Nanobody designs against a FlgD Ig-like domain-containing protein

The target is a FlgD Ig-like domain-containing protein from a Gemmatimonadota bacterium, possibly just one domain of it.

Target sequence: MREDDPPKGFKLEQNYPNPFNPETRIPFTLDESLFEDGEPPAVSIRIFNILTQYVASPVALRVPGGDRLPVLQMEYPAPGRYEAYWDGRDRNGNLVASGIYLVQMTVGGKKDFIKMFVTK

Starting nanobody: QVQLQESGGGLVQPGGSLRLSCAASGSISGIDIMGWYRQAPGKQREQVATITSTGVIIYADSVKGRFTISRDNAKNTVYLQMNSLKPEDTAVYYCNALQFRGGLHGTMSWGQGTQVTVSS

Predicted complex (target, then binder):
């Protein structure tokens, strides 16, 4: 693991299952430091294909007021570990092709990334 | 920056075989995923086969059972053995290498492509 980046206050974790077909869960953590100013952090999670085209955003799980909504500028109420869910479909509702997909998590202008593998 | 050097394309009859090679050089530290994509005239570039540094392999459905990807980590070289070639396999084949460094832009390197033509 590289130590080049400063602490972000959040971490995107490896999805499971990986590889997957067609659905997966994407865990992440929000540290207490994100809540110190009294405003809930806004989280966005975006999935891209290897050509960097936006494919979809996963939906939030077990978030009061935000359950099953796309994680796009979604305010989270407390530090902790959360999961997002992706059914393997693009924005048109079509199952994506087998391949490598990149997940970008954004909080407060900072980013974290993982790779996911879809295999049918 | 990573440089990718492809070889092995050509003209072949249906049912024939070709073996593609792609060697990575330059700033090769941290290359995680290498693979092959193809683009036929008038079509979008599509994944053919990819392999991670830990040996996870993903094939497009259309090539399973006919194509085999392999990787020599010591040489930073990926190979694609293409058997039972069909006219629909005709395309420019591109090598790709992914270094996951936390950003989408600049995390991928592409070769110049090698033409594979399958015709009687």
């Amino acid at each position: 693991m590289r130590e080049d980046d400063p602490p972000k206050g959040f971490k995107l974790e490896q999805n499971y299952p990986n590889p997957f077909n067609p659905e997966t869960r994407i865990p992440f953590t929000l540290d207490e430091s994100l809540f110190e100013d009294g405003e809930p952090p806004a989280v966005s999670i975006r999935i891209f294909n290897i050509l960097t085209q936006y494919v979809a955003s996963p939906v939030a799980l077990r978030v009061p007021g935000g359950d099953r909504l796309p994680v796009l500028q979604m305010e989270y109420p407390a530090p902790g570990r959360y999961e997002a869910y992706w059914d393997g479909r693009d924005r048109n509702g079509n199952l994506v092709a087998s391949g490598i997909y990149l997940v970008q998590m954004t909080v407060g202008g900072k980013k974290d990334f993982i790779k996911m593998f879809v295999t049918k | 920056q990573v440089q990718l050097q492809e070889s092995g394309g050509g003209l072949v009859q249906p049912g024939g075989s070709l073996r593609l090679s792609c060697a990575a050089s330059g700033s090769i530290s941290g290359i995680d995923i290498m693979g092959w994509y193809r683009q036929a005239p008038g079509k979008q570039r599509e994944q053919v086969a990819t392999i991670t540094s830990t040996g996870v392999i993903i094939y497009a459905d259309s090539v399973k059972g006919r194509f085999t990807i392999s990787r020599d980590n010591a040489k930073n070289t990926v190979y694609l053995q293409m058997n039972s070639l069909k006219p629909e396999d005709t395309a420019v084949y591109y090598c790709n290498a992914l270094q996951f460094r936390g950003g989408l832009h600049g995390t991928m390197s592409w070769g110049q492509g090698t033409q594979v033509t399958v015709s009687s």

The site spans target strand residues Gly99, Ile100, Leu102, Lys111, Phe113, Lys115, Phe117 and Val118, and loop residues Ile50, Leu51, Thr52, Ser98, Thr119 and Lys120. Numbering is sequential along each chain, with no antibody scheme. All structures here are modeled, and every verdict on binding is a prediction drawn from them, not a measurement. The starting nanobody has no reliable pose.

1. What does Leu104Gly + His105Tyr do in CDR3? Predicted binding is stronger, and this becomes the working design. The nanobody now settles into a pose, with Gly104 grazing target Phe113 and Tyr105 making no lasting contact. These sparse contacts do not explain the gain, and neither edit can be credited alone.

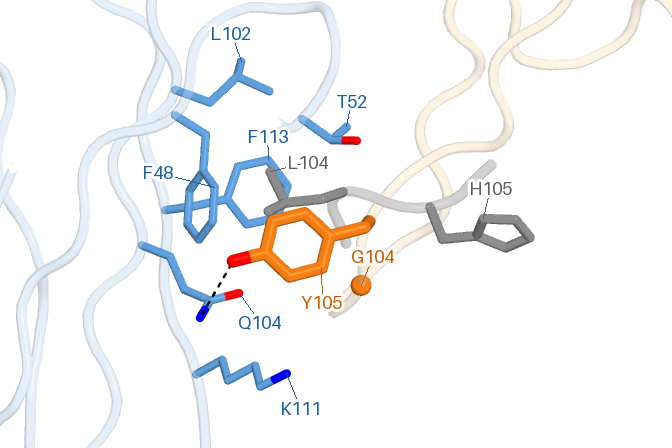
His105Tyr and Leu104Gly near target Leu102, Lys111 and Phe113, with old side chains gray, new ones orange and target residues blue. Each close-up shows one of several predicted models, with close polar atoms joined by dashes; only those that persist from model to model count as bonds in the text.

2. How does Tyr59Met + Tyr105Arg fare? It comes out far behind in the prediction. Tyr59 in CDR2 only brushes target Ser98 and Tyr105 has no stable partner, yet replacing both leaves the pose uncertain. The old contacts give no clear reason.

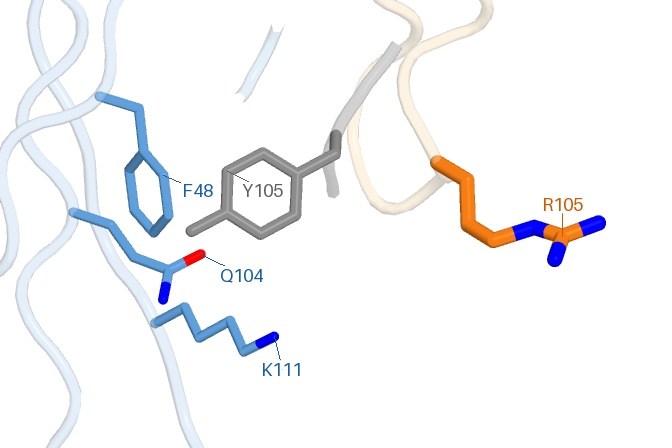
Tyr105Arg, laid onto the earlier pose, near target Phe48, Gln104 and Lys111.

3. What about Tyr105Asn alone? Predicted binding is weaker. Trading the ring for a small amide leaves no dependable pose, which suggests that tyrosine contributes something despite lacking a steady contact.

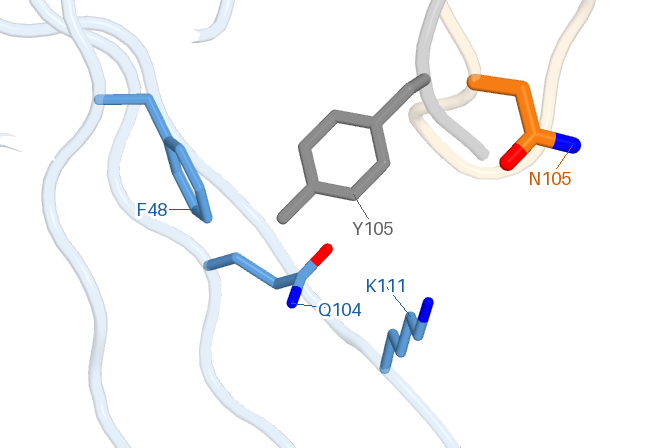
Tyr105Asn, laid onto the earlier pose, near target Phe48, Gln104 and Lys111.

4. What follows from Leu98Tyr in CDR3? Predicted binding is much weaker. Leu98 rests against target Ile50, a natural pairing of aliphatic side chains, whereas the tyrosine design cannot be placed reliably. The longer, polar-tipped ring may fit this spot poorly.

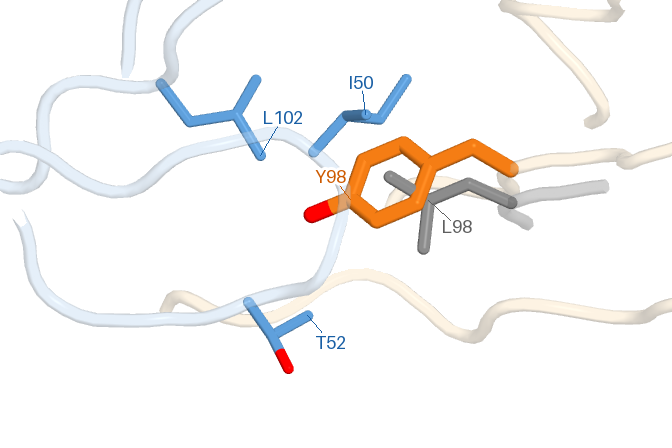
Leu98Tyr near target Ile50, Thr52 and Leu102.

5. Where does Asp32Leu + Gly103Arg land? It lands far behind in the prediction, without a settled pose. Asp32 in CDR1 forms a salt bridge with target Lys115, which leucine cannot make. Gly103 in CDR3 skims target Lys111 and Phe113, where arginine would add bulk and like charge. Either edit could be responsible.

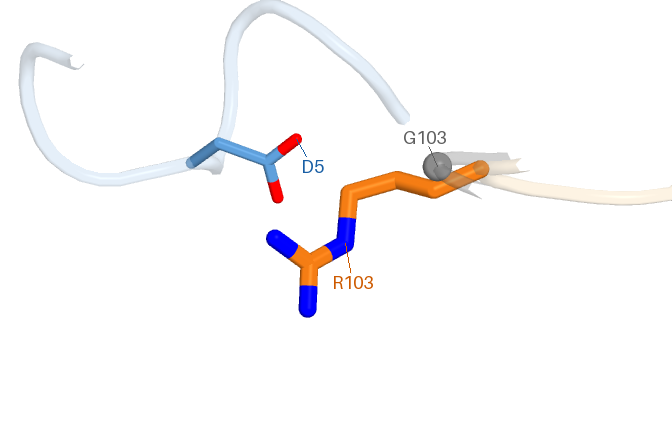
Gly103Arg near target Asp5.

6. What happens with Thr52Ile + Ile58Ser + Leu98His? Predicted binding is far weaker, and the pose becomes unreliable. In CDR2, Thr52 lies against target Phe117, and Ile58 against target Ser98, Gly99 and Phe117, while Leu98 meets target Ile50. Making two nonpolar contacts polar is a plausible cause, though no edit is isolated.

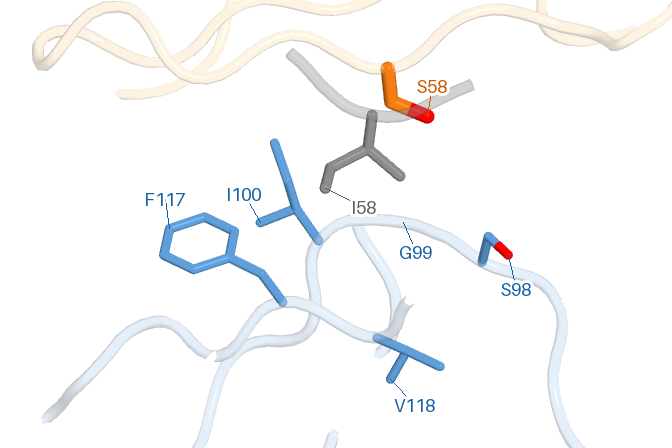
Ile58Ser near target Ser98, Gly99, Ile100 and Phe117.

7. How does Tyr105Ser compare? It comes out behind in the prediction, with no clear pose. Serine keeps a hydroxyl but drops the ring, so, together with the asparagine result, it suggests that a small polar group cannot replace tyrosine here.

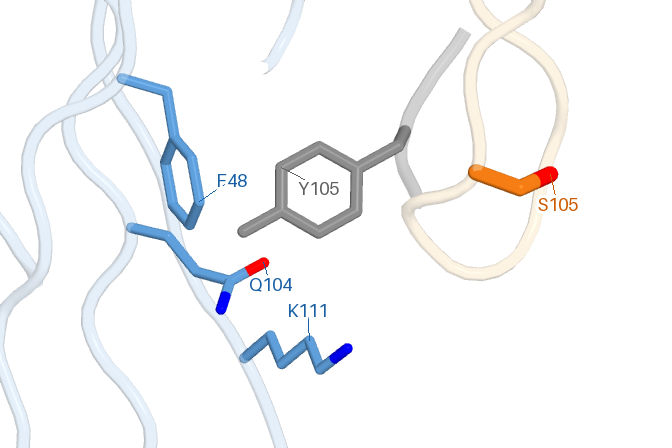
Tyr105Ser, laid onto the earlier pose, near target Phe48, Gln104 and Lys111.

8. What comes of Asp32Asn + Tyr59Arg? Predicted binding is much weaker, and the pose is unresolved. Asparagine keeps the size of Asp32 but not the charge that pairs with target Lys115. That hints that the charge matters, although arginine at 59, beside target Ser98, could also be the cause.

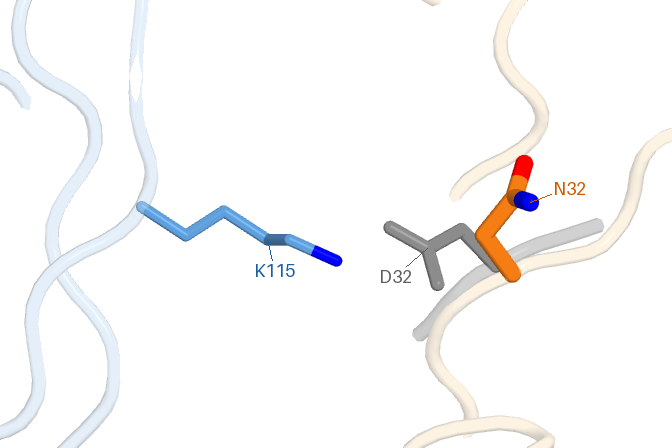
Asp32Asn, laid onto the earlier pose, near target Lys115.

9. What does Met108Ile do in CDR3? It comes out far ahead in the prediction and becomes the working design. Both side chains contact target Ile50 and Leu51, but the stiffer, branched isoleucine may seat better on this nonpolar loop. Framework Gln47 gains a hydrogen bond to the backbone of target Ser98, and binder Thr52 reaches target Lys115, while Ile58 leaves target Phe117.

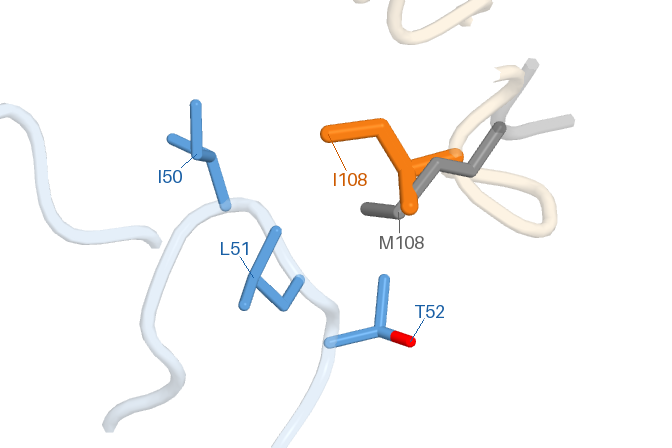
Met108Ile near target Ile50, Leu51 and Thr52.

10. How does Val56Thr + Gly103Ala + Gly106Asn turn out? Predicted binding is far weaker. Thr56 in CDR2 keeps valine's contact with target Phe117, Ala103 loses a light touch on target Phe113, and Asn106 grazes target Leu102 instead of target Thr52. The Gln47 hydrogen bond goes, as do binder Thr52's contact with target Lys115 and the contact Tyr105 now makes with target Phe113. Losing two glycines may restrict the shape of CDR3.

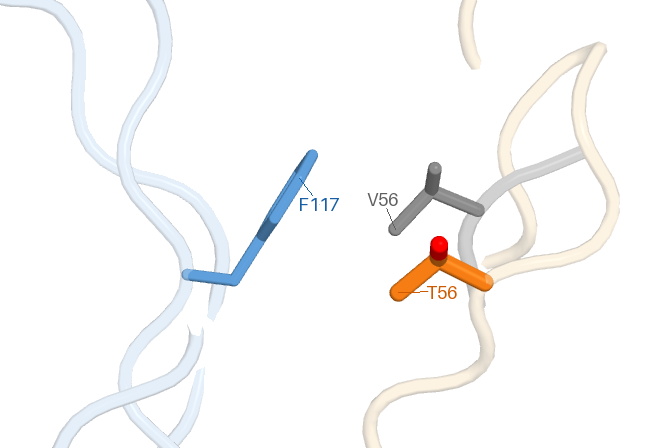
Val56Thr beside target Phe117.

11. What is the effect of Gly104Asp? Predicted binding is about the same, so the working design keeps glycine. Where glycine only brushes target Phe113, aspartate packs against it and forms a salt bridge with target Lys111. The cost of stripping water from the charges may offset these contacts.

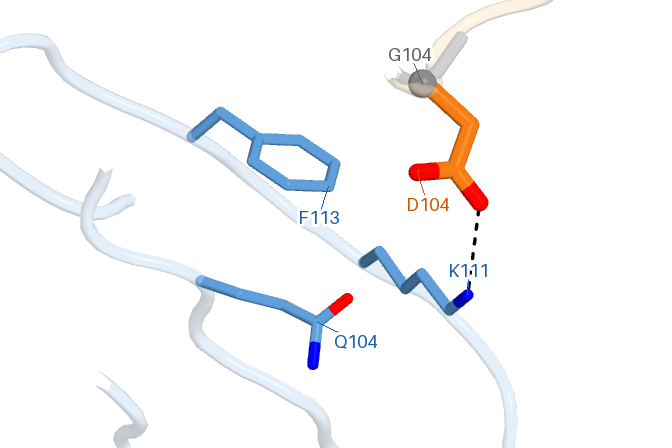
Gly104Asp near target Gln104, Lys111 and Phe113.

12. What about Thr50Phe in CDR2? The design falls far behind in the prediction. Threonine contacts target Ile100, and phenylalanine adds target Ile50, while Leu98 gains target Leu102. However, Tyr105 loses target Leu102 and Phe113, and binder Thr52 loses target Lys115. The large ring probably displaces the neighboring contacts.

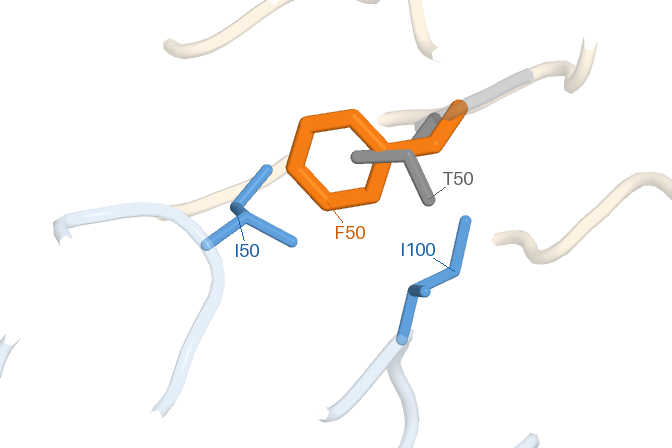
Thr50Phe near target Ile50 and Ile100.

13. How does Thr50Ile + Ile108Val do? Predicted binding is weaker. Binder Ile50 reaches target Ile50 as well as Ile100, but the shorter Val108 keeps only target Leu51. Leu98 gains target Thr52, while Ile33 in CDR1 loses target Ile100, framework Tyr37 loses target Ile50, and the Gln47 hydrogen bond disappears. Either size change might unsettle the packing.

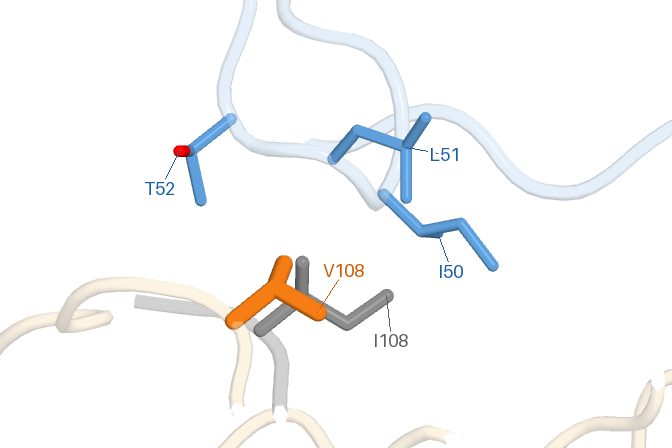
Ile108Val near target Ile50, Leu51 and Thr52.

14. Where does Asp32Gln + Leu98Asn + Tyr105Val stand? It stands far behind in the prediction, with no trustworthy pose. The edits remove the charge facing target Lys115, the leucine against target Ile50, and the ring on target Leu102 and Phe113. Their shares of the loss cannot be separated.

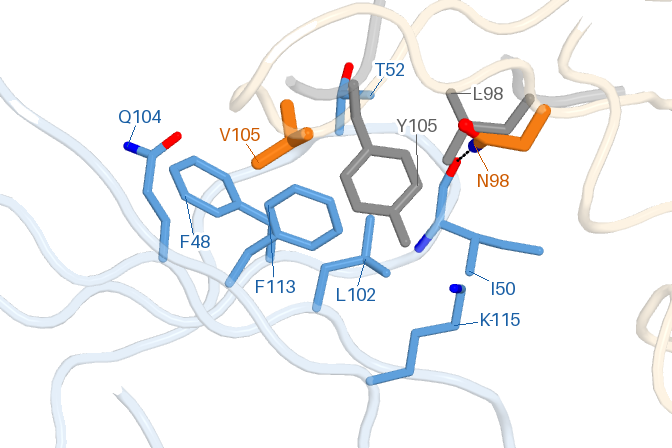
Tyr105Val and Leu98Asn near target Ile50, Thr52, Leu102 and Phe113.

15. What results from Ile57Thr + Ile58Met + Tyr105Phe? Predicted binding is much weaker. Position 57 has no lasting contact either way, and Met58 shifts from target Ser98 and Gly99 to Gly99 and Ile100. Phe105 keeps target Leu102, which binder Phe100 also gains, but trades target Phe113 for Phe48, Thr52 and Gln104. Leu98 and Ile108 both lose target Ile50, and binder Thr52 loses target Lys115. The new contacts apparently do not compensate.

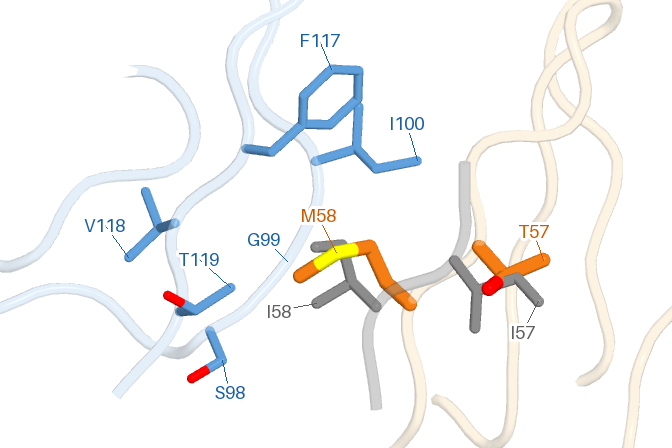
Ile58Met and Ile57Thr near target Ser98, Gly99, Ile100 and Phe117.

16. What does Tyr59Asp + Gly104Asp + Thr107Pro do? It comes out ahead in the prediction and becomes the working design. Asp104 again pairs with target Lys111 and lies against Phe113. Asp59, like tyrosine, only grazes target Ser98, and neither threonine nor proline at 107 holds a contact. Binder Thr50 picks up target Ile50 as Tyr37 and Ile108 lose it. Since Gly104Asp alone is neutral, the gain probably involves the other edits, perhaps through proline stiffening CDR3 or added negative charge suiting a lysine-bearing site.

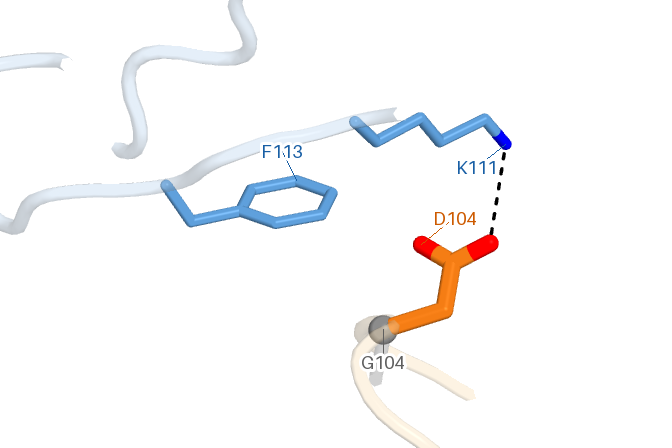
Gly104Asp near target Lys111 and Phe113.

This last design is the best overall, with a confidently modeled interface and far stronger predicted binding than the start. It carries Tyr59Asp + Leu104Asp + His105Tyr + Thr107Pro + Met108Ile.

Final nanobody: QVQLQESGGGLVQPGGSLRLSCAASGSISGIDIMGWYRQAPGKQREQVATITSTGVIIDADSVKGRFTISRDNAKNTVYLQMNSLKPEDTAVYYCNALQFRGGDYGPISWGQGTQVTVSS

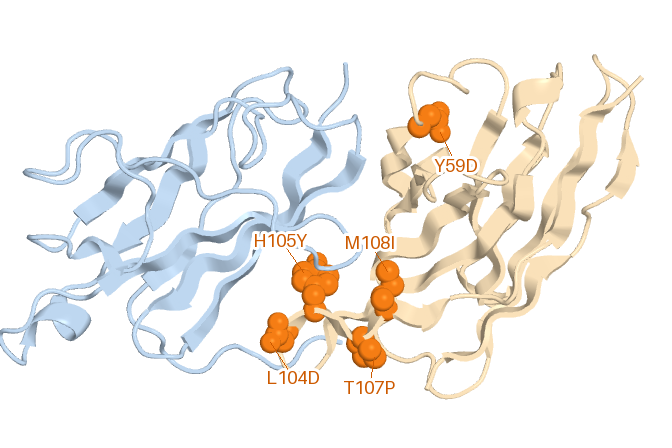
The final complex, with the target pale blue, the binder pale orange and side chains that differ from the start as orange spheres.

The predictions favor well-fitted nonpolar side chains around target Ile50 and Leu51. Binder Leu98, Ile33 and the small Thr50 cover Ile50, while Ile108 and framework Tyr37 and Trp110 meet Leu51. On the strands, they favor the rings of binder Phe100 and Tyr105 on target Phe113, with Tyr105 also on Leu102, and compact Thr52 and Val56 on target Phe117. Binder Ile58 covers target Ser98 and Gly99, and the Gln47 amide bonds to the Ser98 backbone.

The favored design also sets aspartates against the target's lysines: Asp32 at Lys115 and Asp104 at Lys111, though the latter brings no predicted gain alone. The predictions argue against large rings at binder positions 50 and 98 and small polar residues at 105. Less certainly, because those edits come in groups, they disfavor neutralizing Asp32 or replacing Ile58, Gly103 or Gly106. An added contact is not in itself enough to improve predicted binding, especially when it costs others.